Student: Which surface of the target does this nanobody cover?

Tutor: The target is an antibiotic biosynthesis monooxygenase from Actinomycetes. The nanobody covers a mostly helical patch, along with neighbouring loop residues and a little of the strands, where hydrophobic side chains lie among charged and polar ones.

Student: Here is the target sequence: MLLVCRFATTPDLLARARTALELLTTADGCLGGELGRSVDEPDRWVLTVRFASVDAYRRALSPFPVREHVVPLLSEALADEPATFETLLRAKAGSVEQHESLRA

And here is the starting nanobody: QVQLQESGGGLVQPGGSLRLSCAASGRINIFAPLGWFRQAPGKGREFVASIISGIDYTDYTDSVKGRFTISRDNAKNTMYLQMNNLKPEDTATYYCARIADYSDPRSVSSVDHWGQGTQVTVSS

Here is the predicted structure of the unmutated complex.
């Protein structure tokens, strides 16, 4: 499960994203995350968080502190693109794992 | 610049069912809370239900639990309220809403955008 949220520059984005990453990456089944700034469009940012499964994603987003502090940030993401994706391929060090789609 | 438009209201007998729809003119972030509020004649607007589809979260006022179901079709950019076992006290104008203040999401003051409303009348 991949969470990919894109933002325009807003006040306190870096600090809010730090809090979001701290909360989400402490959850079991969170594989990591990053906040990046576009090289080509400096007013554009991306938050990525990776999860082992859809269930791991749901458990990570369910605690009240996450709903209170993380979900408001995610709700400010640009809405022109999807934010949640099934992981179908995952790779590390040249080894690729394939995952079956839950949508068939 | 997002516009919300409700549809599906009408006159129904007690025990009947209606499905309300709320179409948005533009794509709304799946983490943004959307909700339904209602206003009976001579009363203020009150919370009915809300959804944050990106995290599979729904909330309902006590009087509609088990009878109403909120859902969202993100591909169609449309929110729904399925209303079953309707009662005369459910008679109201129903409004879809985008909720901006997550600290008090049931409050009317937390809404930053309203639809125009659709009338639901439950009478024998």
């Amino acid at each position: 499960m991949l969470l990919v949220c894109r933002f325009a520059t807003t006040p306190d984005l870096l600090a809010r994203a730090r809090t979001a990453l701290e909360l989400l990456t402490t959850a079991d089944g969170c594989l990591g995350g990053e906040l990046g700034r576009s090289v080509d469009e400096p007013d554009r940012w991306v938050l990525t968080v990776r999860f082992a499964s859809v269930d791991a994603y749901r458990r990570a987003l369910s605690p009240f502190p996450v709903r209170e502090h993380v979900v408001p940030l995610l709700s400010e993401a640009l809405a022109d693109e999807p934010a949640t994706f099934e992981t179908l391929l995952r790779a590390k060090a040249g080894s690729v794992e394939q995952h079956e789609s839950l949508r068939a | 610049q997002v516009q919300l438009q409700e549809s599906g209201g009408g006159l129904v007998q007690p025990g009947g069912s209606l499905r309300l729809s709320c179409a948005a003119s533009g794509r709304i972030n799946i983490f943004a809370p959307l909700g339904w509020f209602r206003q009976a004649p001579g009363k203020g607007r009150e919370f009915v239900a809300s959804i944050i589809s990106g995290i599979d979260y729904t909330d309902y006022t006590d009087s509609v639990k088990g009878r109403f179901t909120i859902s969202r079709d993100n591909a169609k950019n449309t929110m729904y309220l399925q209303m079953n076992n309707l009662k005369p006290e459910d008679t109201a104008t129903y409004y879809c809403a985008r909720i901006a203040d997550y600290s008090d999401p049931r409050s009317v003051s937390s809404v930053d955008h309203w639809g125009q409303g659709t009338q639901v009348t439950v009478s024998s």

How do they meet?

Tutor: However plausible they look, all the structures and binding effects here are computed, not measured. Numbering is sequential along each chain, with no antibody scheme.

In the binder's CDR1, R27 hydrogen-bonds to the backbone of target A79, N29 does so with target L74 and A77, and F31 rests against target L3, L74 and S75. In CDR2, I52 touches target V71, the G54 backbone hydrogen-bonds to target Y57, and I55 lies against target L61, R67 and V71. Binder D56 forms a salt bridge with target R58, while the binder's own Y57 leans on target R67. From CDR3, Y102 covers target V71 and P72 and hydrogen-bonds to S75.

Student: Call the best design so far the parent. How does the variant R27L/D101S compare with it?

Tutor: It gives a predicted gain and becomes the parent. Leucine still touches target A79 but gives up arginine's backbone hydrogen bond and its contact with target D80. Position 101 has no steady target contact either way. Binder F31 picks up target A83, while I52 leaves target V71. These contacts don't clearly explain the gain.

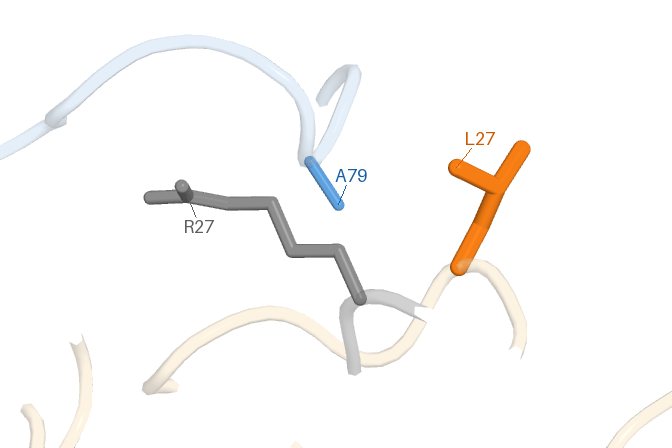
R27L beside target A79, with the old side chain gray, the new one orange and the target blue. Here and below, any dashes link polar atoms that lie close in one sampled model; some don't hold up in repeat predictions, and the text doesn't count them.

Student: What about restoring the arginine, in L27R/P105E?

Tutor: That is a predicted loss, so the parent stays. R27 regains its hydrogen bond to target A79, and target R67 gains a salt bridge from E105 in CDR3 and a hydrogen bond from binder Y57. Binder F31, however, loses target A83. Added polar contacts need not make a better design.

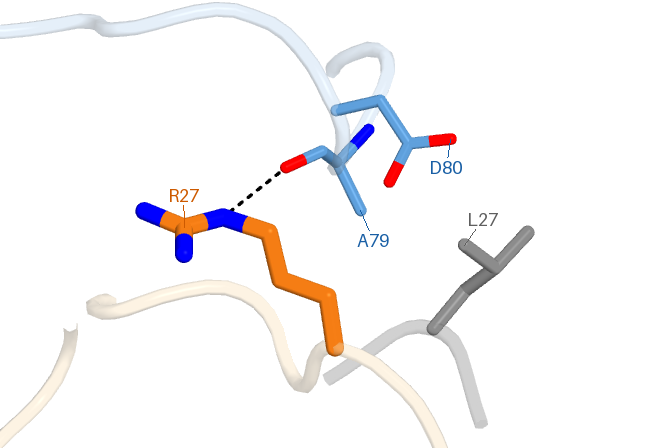
L27R beside target A79 and D80.

Student: How does G54S/D56N fare in CDR2?

Tutor: It is far less likely to bind, by the model. The parent uses these positions to hydrogen-bond with target Y57 and pair with target R58. The variant adds a side chain at one and removes the charge at the other, and has no reliable placement from which to read new contacts.

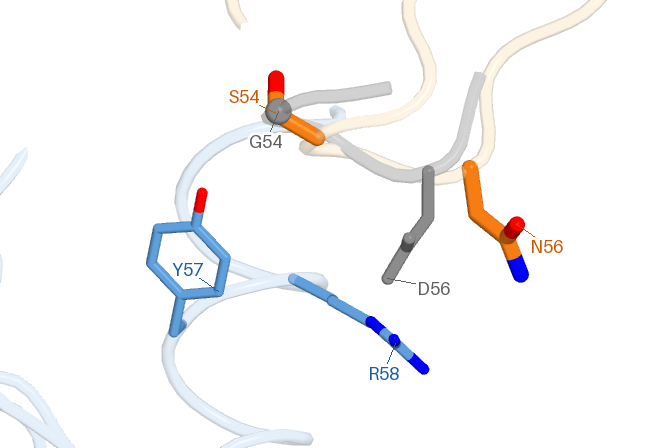
G54S/D56N with target Y57 and R58.

Student: And F31I/A32S in CDR1?

Tutor: The predicted loss is large, and the binding arrangement becomes uncertain. In the parent, F31 spreads over target L3, L74, S75 and A83, while A32 only grazes S75. A smaller, branched isoleucine may fail to replace the ring, though the swaps aren't separated.

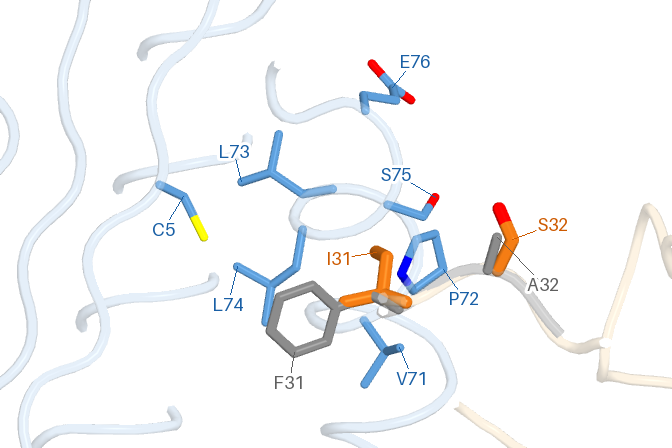
F31I/A32S laid onto the parent's pose, near target C5, L74 and S75.

Student: What happens with N29K/G54Y?

Tutor: Binding becomes much less likely in the model, with no convincing complex. The parent's N29 hydrogen-bonds to the backbone of target L74, S75 and A77, a job that a long lysine probably does poorly. Tyrosine also adds bulk where G54 meets target Y57.

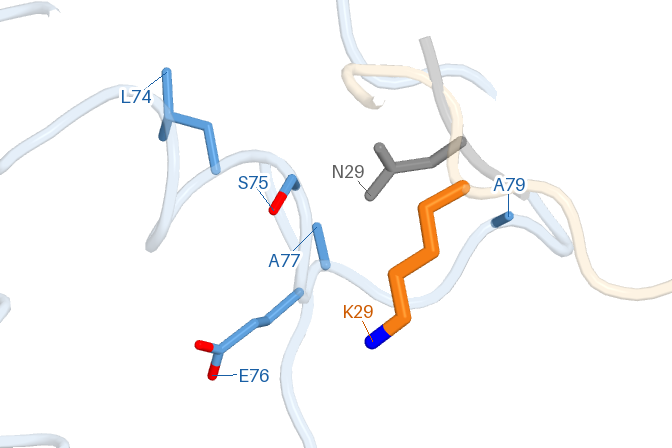
N29K near target L74, S75 and A77.

Student: What does G54A/Y102W do?

Tutor: The modelled interface deteriorates sharply. A54 keeps the backbone hydrogen bond to target Y57. W102 still touches target R67 and P72, but lacks tyrosine's contact with V71 and hydrogen bond to S75. Elsewhere, binder I52 regains target V71 and F31 loses target A83. The larger ring may fit poorly, but alanine could contribute too.

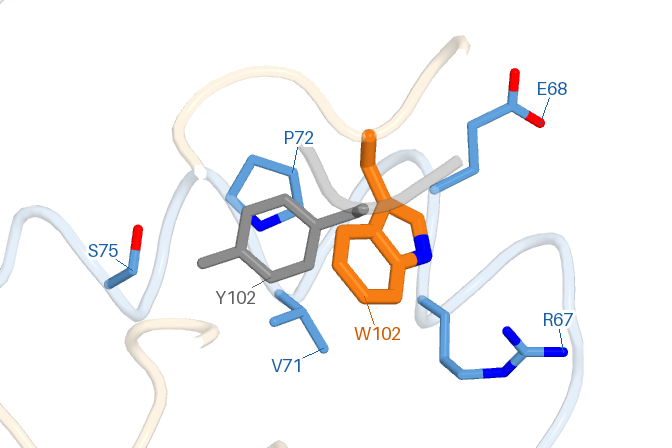
Y102W among target R67, V71, P72 and S75.

Student: How about D56T/Y57N on the binder?

Tutor: It brings a predicted loss. Neutral threonine only brushes target R58, where aspartate makes a salt bridge. Asparagine still meets target R67, though it offers less surface than an aromatic ring. Either swap could be responsible.

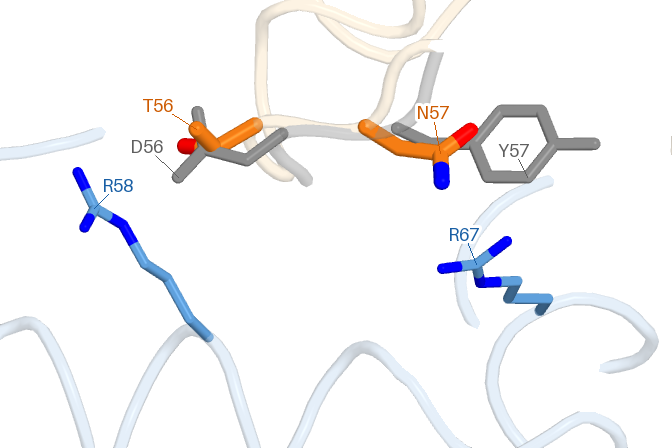
D56T/Y57N with target R58 and R67.

Student: Where does I28L/G54I land?

Tutor: Far below the parent in predicted binding, without a dependable fit. Binder I28 only skims target A79 in the parent, so I suspect the branched side chain at 54, where the backbone approaches target Y57. That remains an inference.

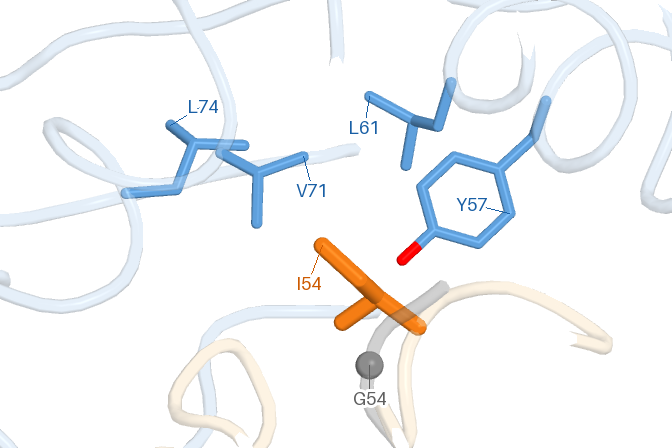
G54I among target Y57, L61, V71 and L74.

Student: And leucine there, in G54L/Y102M?

Tutor: The modelled interface deteriorates. L54 finds room against target Y57, L61 and L74, but the backbone hydrogen bond disappears. M102 keeps only target R67, losing V71, P72 and S75. Binder F31 gains target T84, and P33 reaches target V71 as I55 leaves it. The new hydrophobic contacts apparently don't repay what is lost.

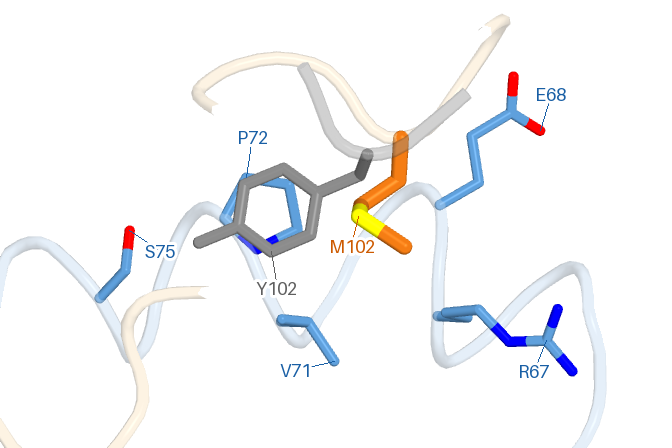
Y102M near target R67, V71, P72 and S75.

Student: What comes of N29R/I30K?

Tutor: A large predicted loss, with no trustworthy pose. Long, positively charged side chains replace both the amide that holds the target backbone and an isoleucine that grazes target A83 and T84. Losing the amide's hydrogen bonds is a plausible cause, as is the added charge.

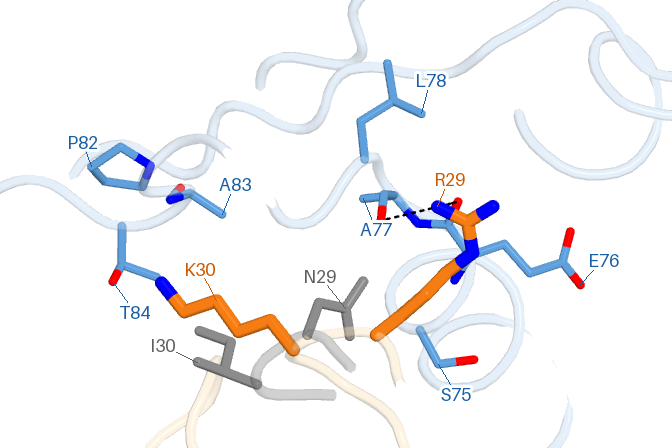
N29R/I30K near target S75, A77, A83 and T84.

Student: What is the effect of P33L/V108A?

Tutor: The modelled interface improves, and both swaps join the parent. Neither position, in CDR1 and CDR3 respectively, steadily touches the target before or after. Yet binder I52 now meets target V71, and S103 meets target E68. The effect may be indirect, through how the loops settle.

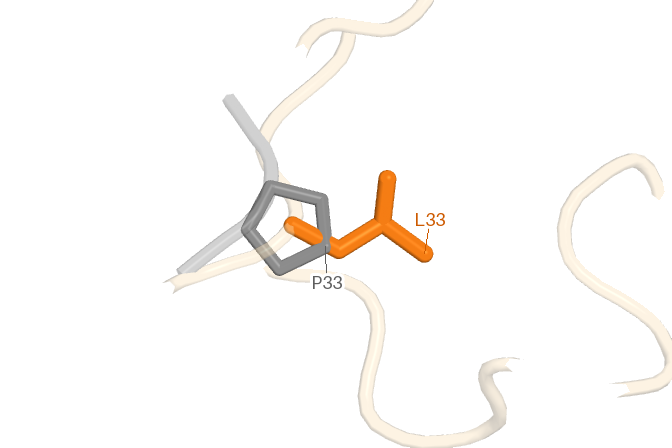
P33L, with no target residue close enough to draw.

Student: How does the binder respond to N29T/Y57Q?

Tutor: It is much less likely to bind, by the model. T29 touches target S75 but makes none of asparagine's backbone hydrogen bonds. Q57 only brushes target L61, S62 and R67, whereas tyrosine rests on R67. That arginine also loses binder I55 and gains Y102. Both swapped positions lose contact, so both may matter.

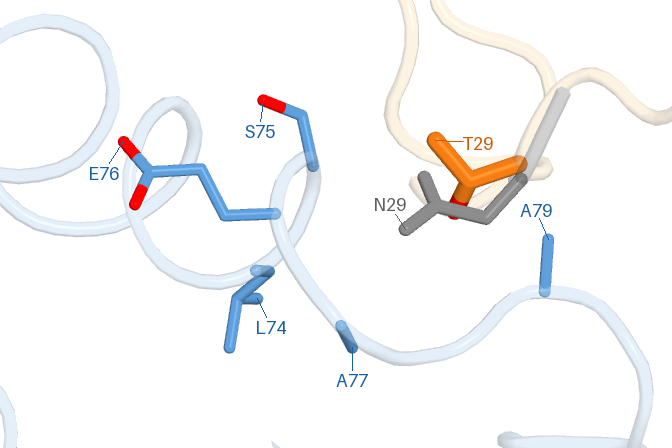
N29T beside target L74, S75 and A77.

Student: What about L27R/Y102F?

Tutor: This is a predicted loss. R27 adds a hydrogen bond to the backbone of target A79. F102 keeps a ring against target V71 and P72, but without a hydroxyl it touches S75 without hydrogen-bonding. The missing hydroxyl may matter, though both variants restoring R27 trail their parents.

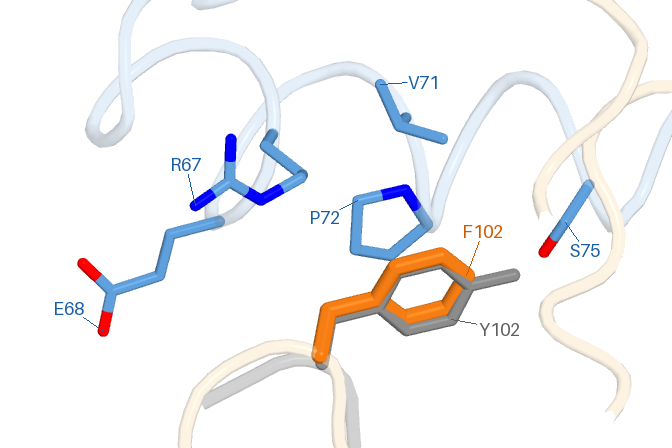
Y102F beside target V71, P72 and S75.

Student: And the glutamines of N29Q/I55Q?

Tutor: Predicted binding falls steeply, and no clear complex emerges. Glutamine keeps N29's amide but carries it one carbon farther out, perhaps spoiling its alignment with the target backbone. At 55, it puts a polar group where isoleucine lies against target L61, R67 and V71.

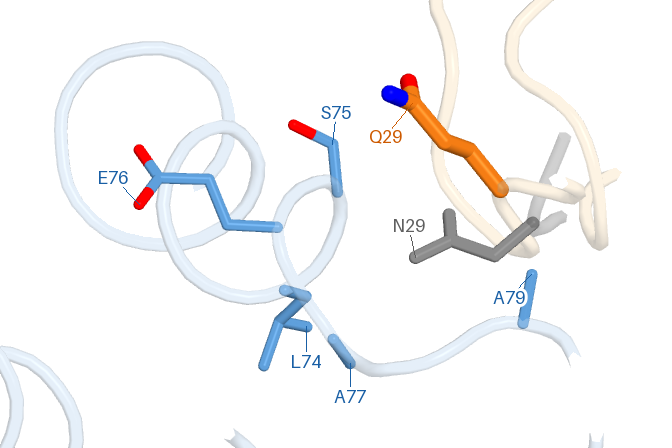
N29Q laid onto the parent's pose, near target L74, S75 and A77.

Student: How does I28Y/S103Y turn out?

Tutor: As a large predicted loss, with the binder's position unresolved. In the parent, I28 skims target A79 and S103 sits against target E68. Bulky rings might crowd these edges or reshape the loops, but there are no dependable new contacts to tell us.

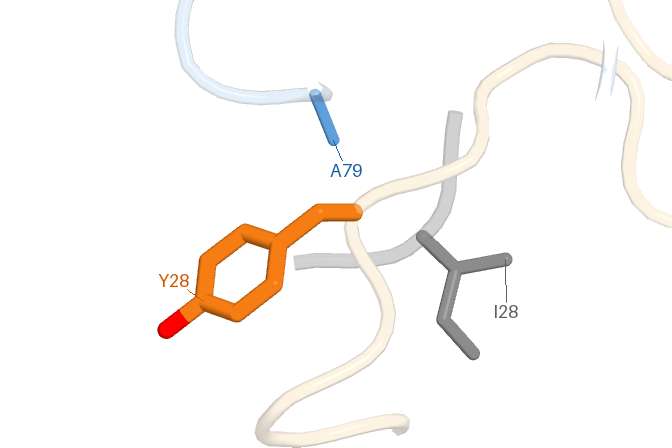
I28Y laid onto the parent's pose, beside target A79.

Student: What follows from A32T/D56G?

Tutor: It is more likely to bind, by the model, and becomes the parent. Position 32 still only grazes target S75, and G56 gives up the salt bridge to target R58. Binder S103 gains a hydrogen bond to target E68, while L27 leaves target A79 and D80, and N29 leaves A79. Glycine may let CDR2 relax, although neither swap is isolated. The salt bridge is evidently dispensable here.

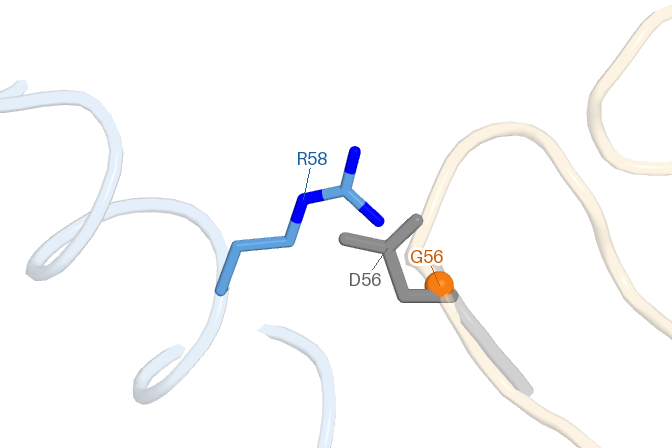
D56G beside target R58.

Student: What does the model make of F31L/Y102M?

Tutor: It predicts a large loss and cannot place the binder reliably. The parent's F31 nestles among target L3, C5, L74, S75 and A83, and Y102 covers target V71 and P72. Both replacements are hydrophobic, which suggests that ring size or shape matters at one or both sites.

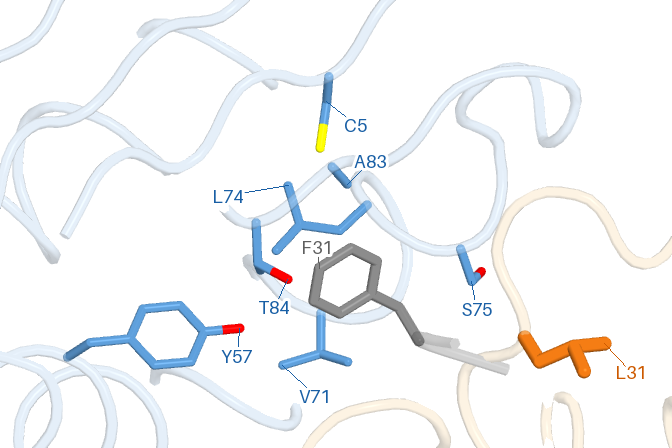
F31L laid onto the parent's pose, near target C5, L74, S75 and A83.

Student: Which design is best overall?

Tutor: The one carrying R27L/A32T/P33L/D56G/D101S/V108A, a large predicted gain over the start, with a confidently modelled interface. Its sequence is: QVQLQESGGGLVQPGGSLRLSCAASGLINIFTLLGWFRQAPGKGREFVASIISGIGYTDYTDSVKGRFTISRDNAKNTMYLQMNNLKPEDTATYYCARIASYSDPRSASSVDHWGQGTQVTVSS

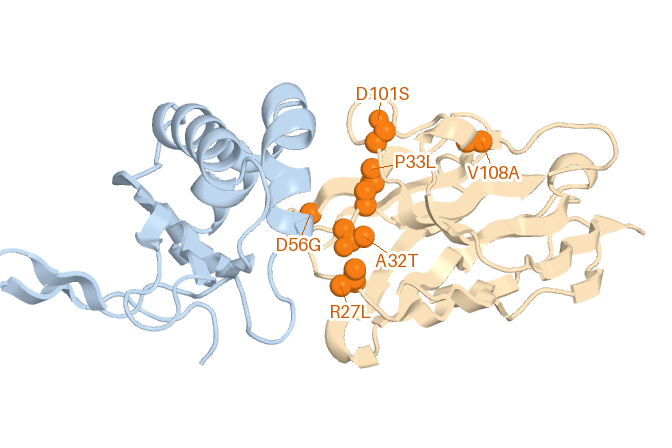
The whole final complex, with the target pale blue, the binder pale orange and side chains that differ from the start as orange spheres.

Student: So what does this target want from a binder?

Tutor: The predictions favor a short amide at binder position 29, where asparagine hydrogen-bonds to the backbone of target L74, S75 and A77, and phenylalanine at 31, against the largely hydrophobic patch around target L3, C5, L74 and A83. In CDR2, they favor glycine at 54, its backbone bonded to target Y57, with hydrophobic I52 on target V71, I55 on target L61 and R67, and the binder's aromatic Y57 on R67. In CDR3, they favor tyrosine at 102 over target V71 and P72, and a small, polar serine at 103 for target E68.

They argue against replacing binder N29, adding a side chain at 54, or trading the rings at 31 and 102 for aliphatic chains, though swaps come in pairs and individual blame is uncertain. A salt bridge to the target's arginines guarantees nothing. The predicted gains come from keeping the central contacts and changing surrounding positions that end up touching the target lightly or not at all.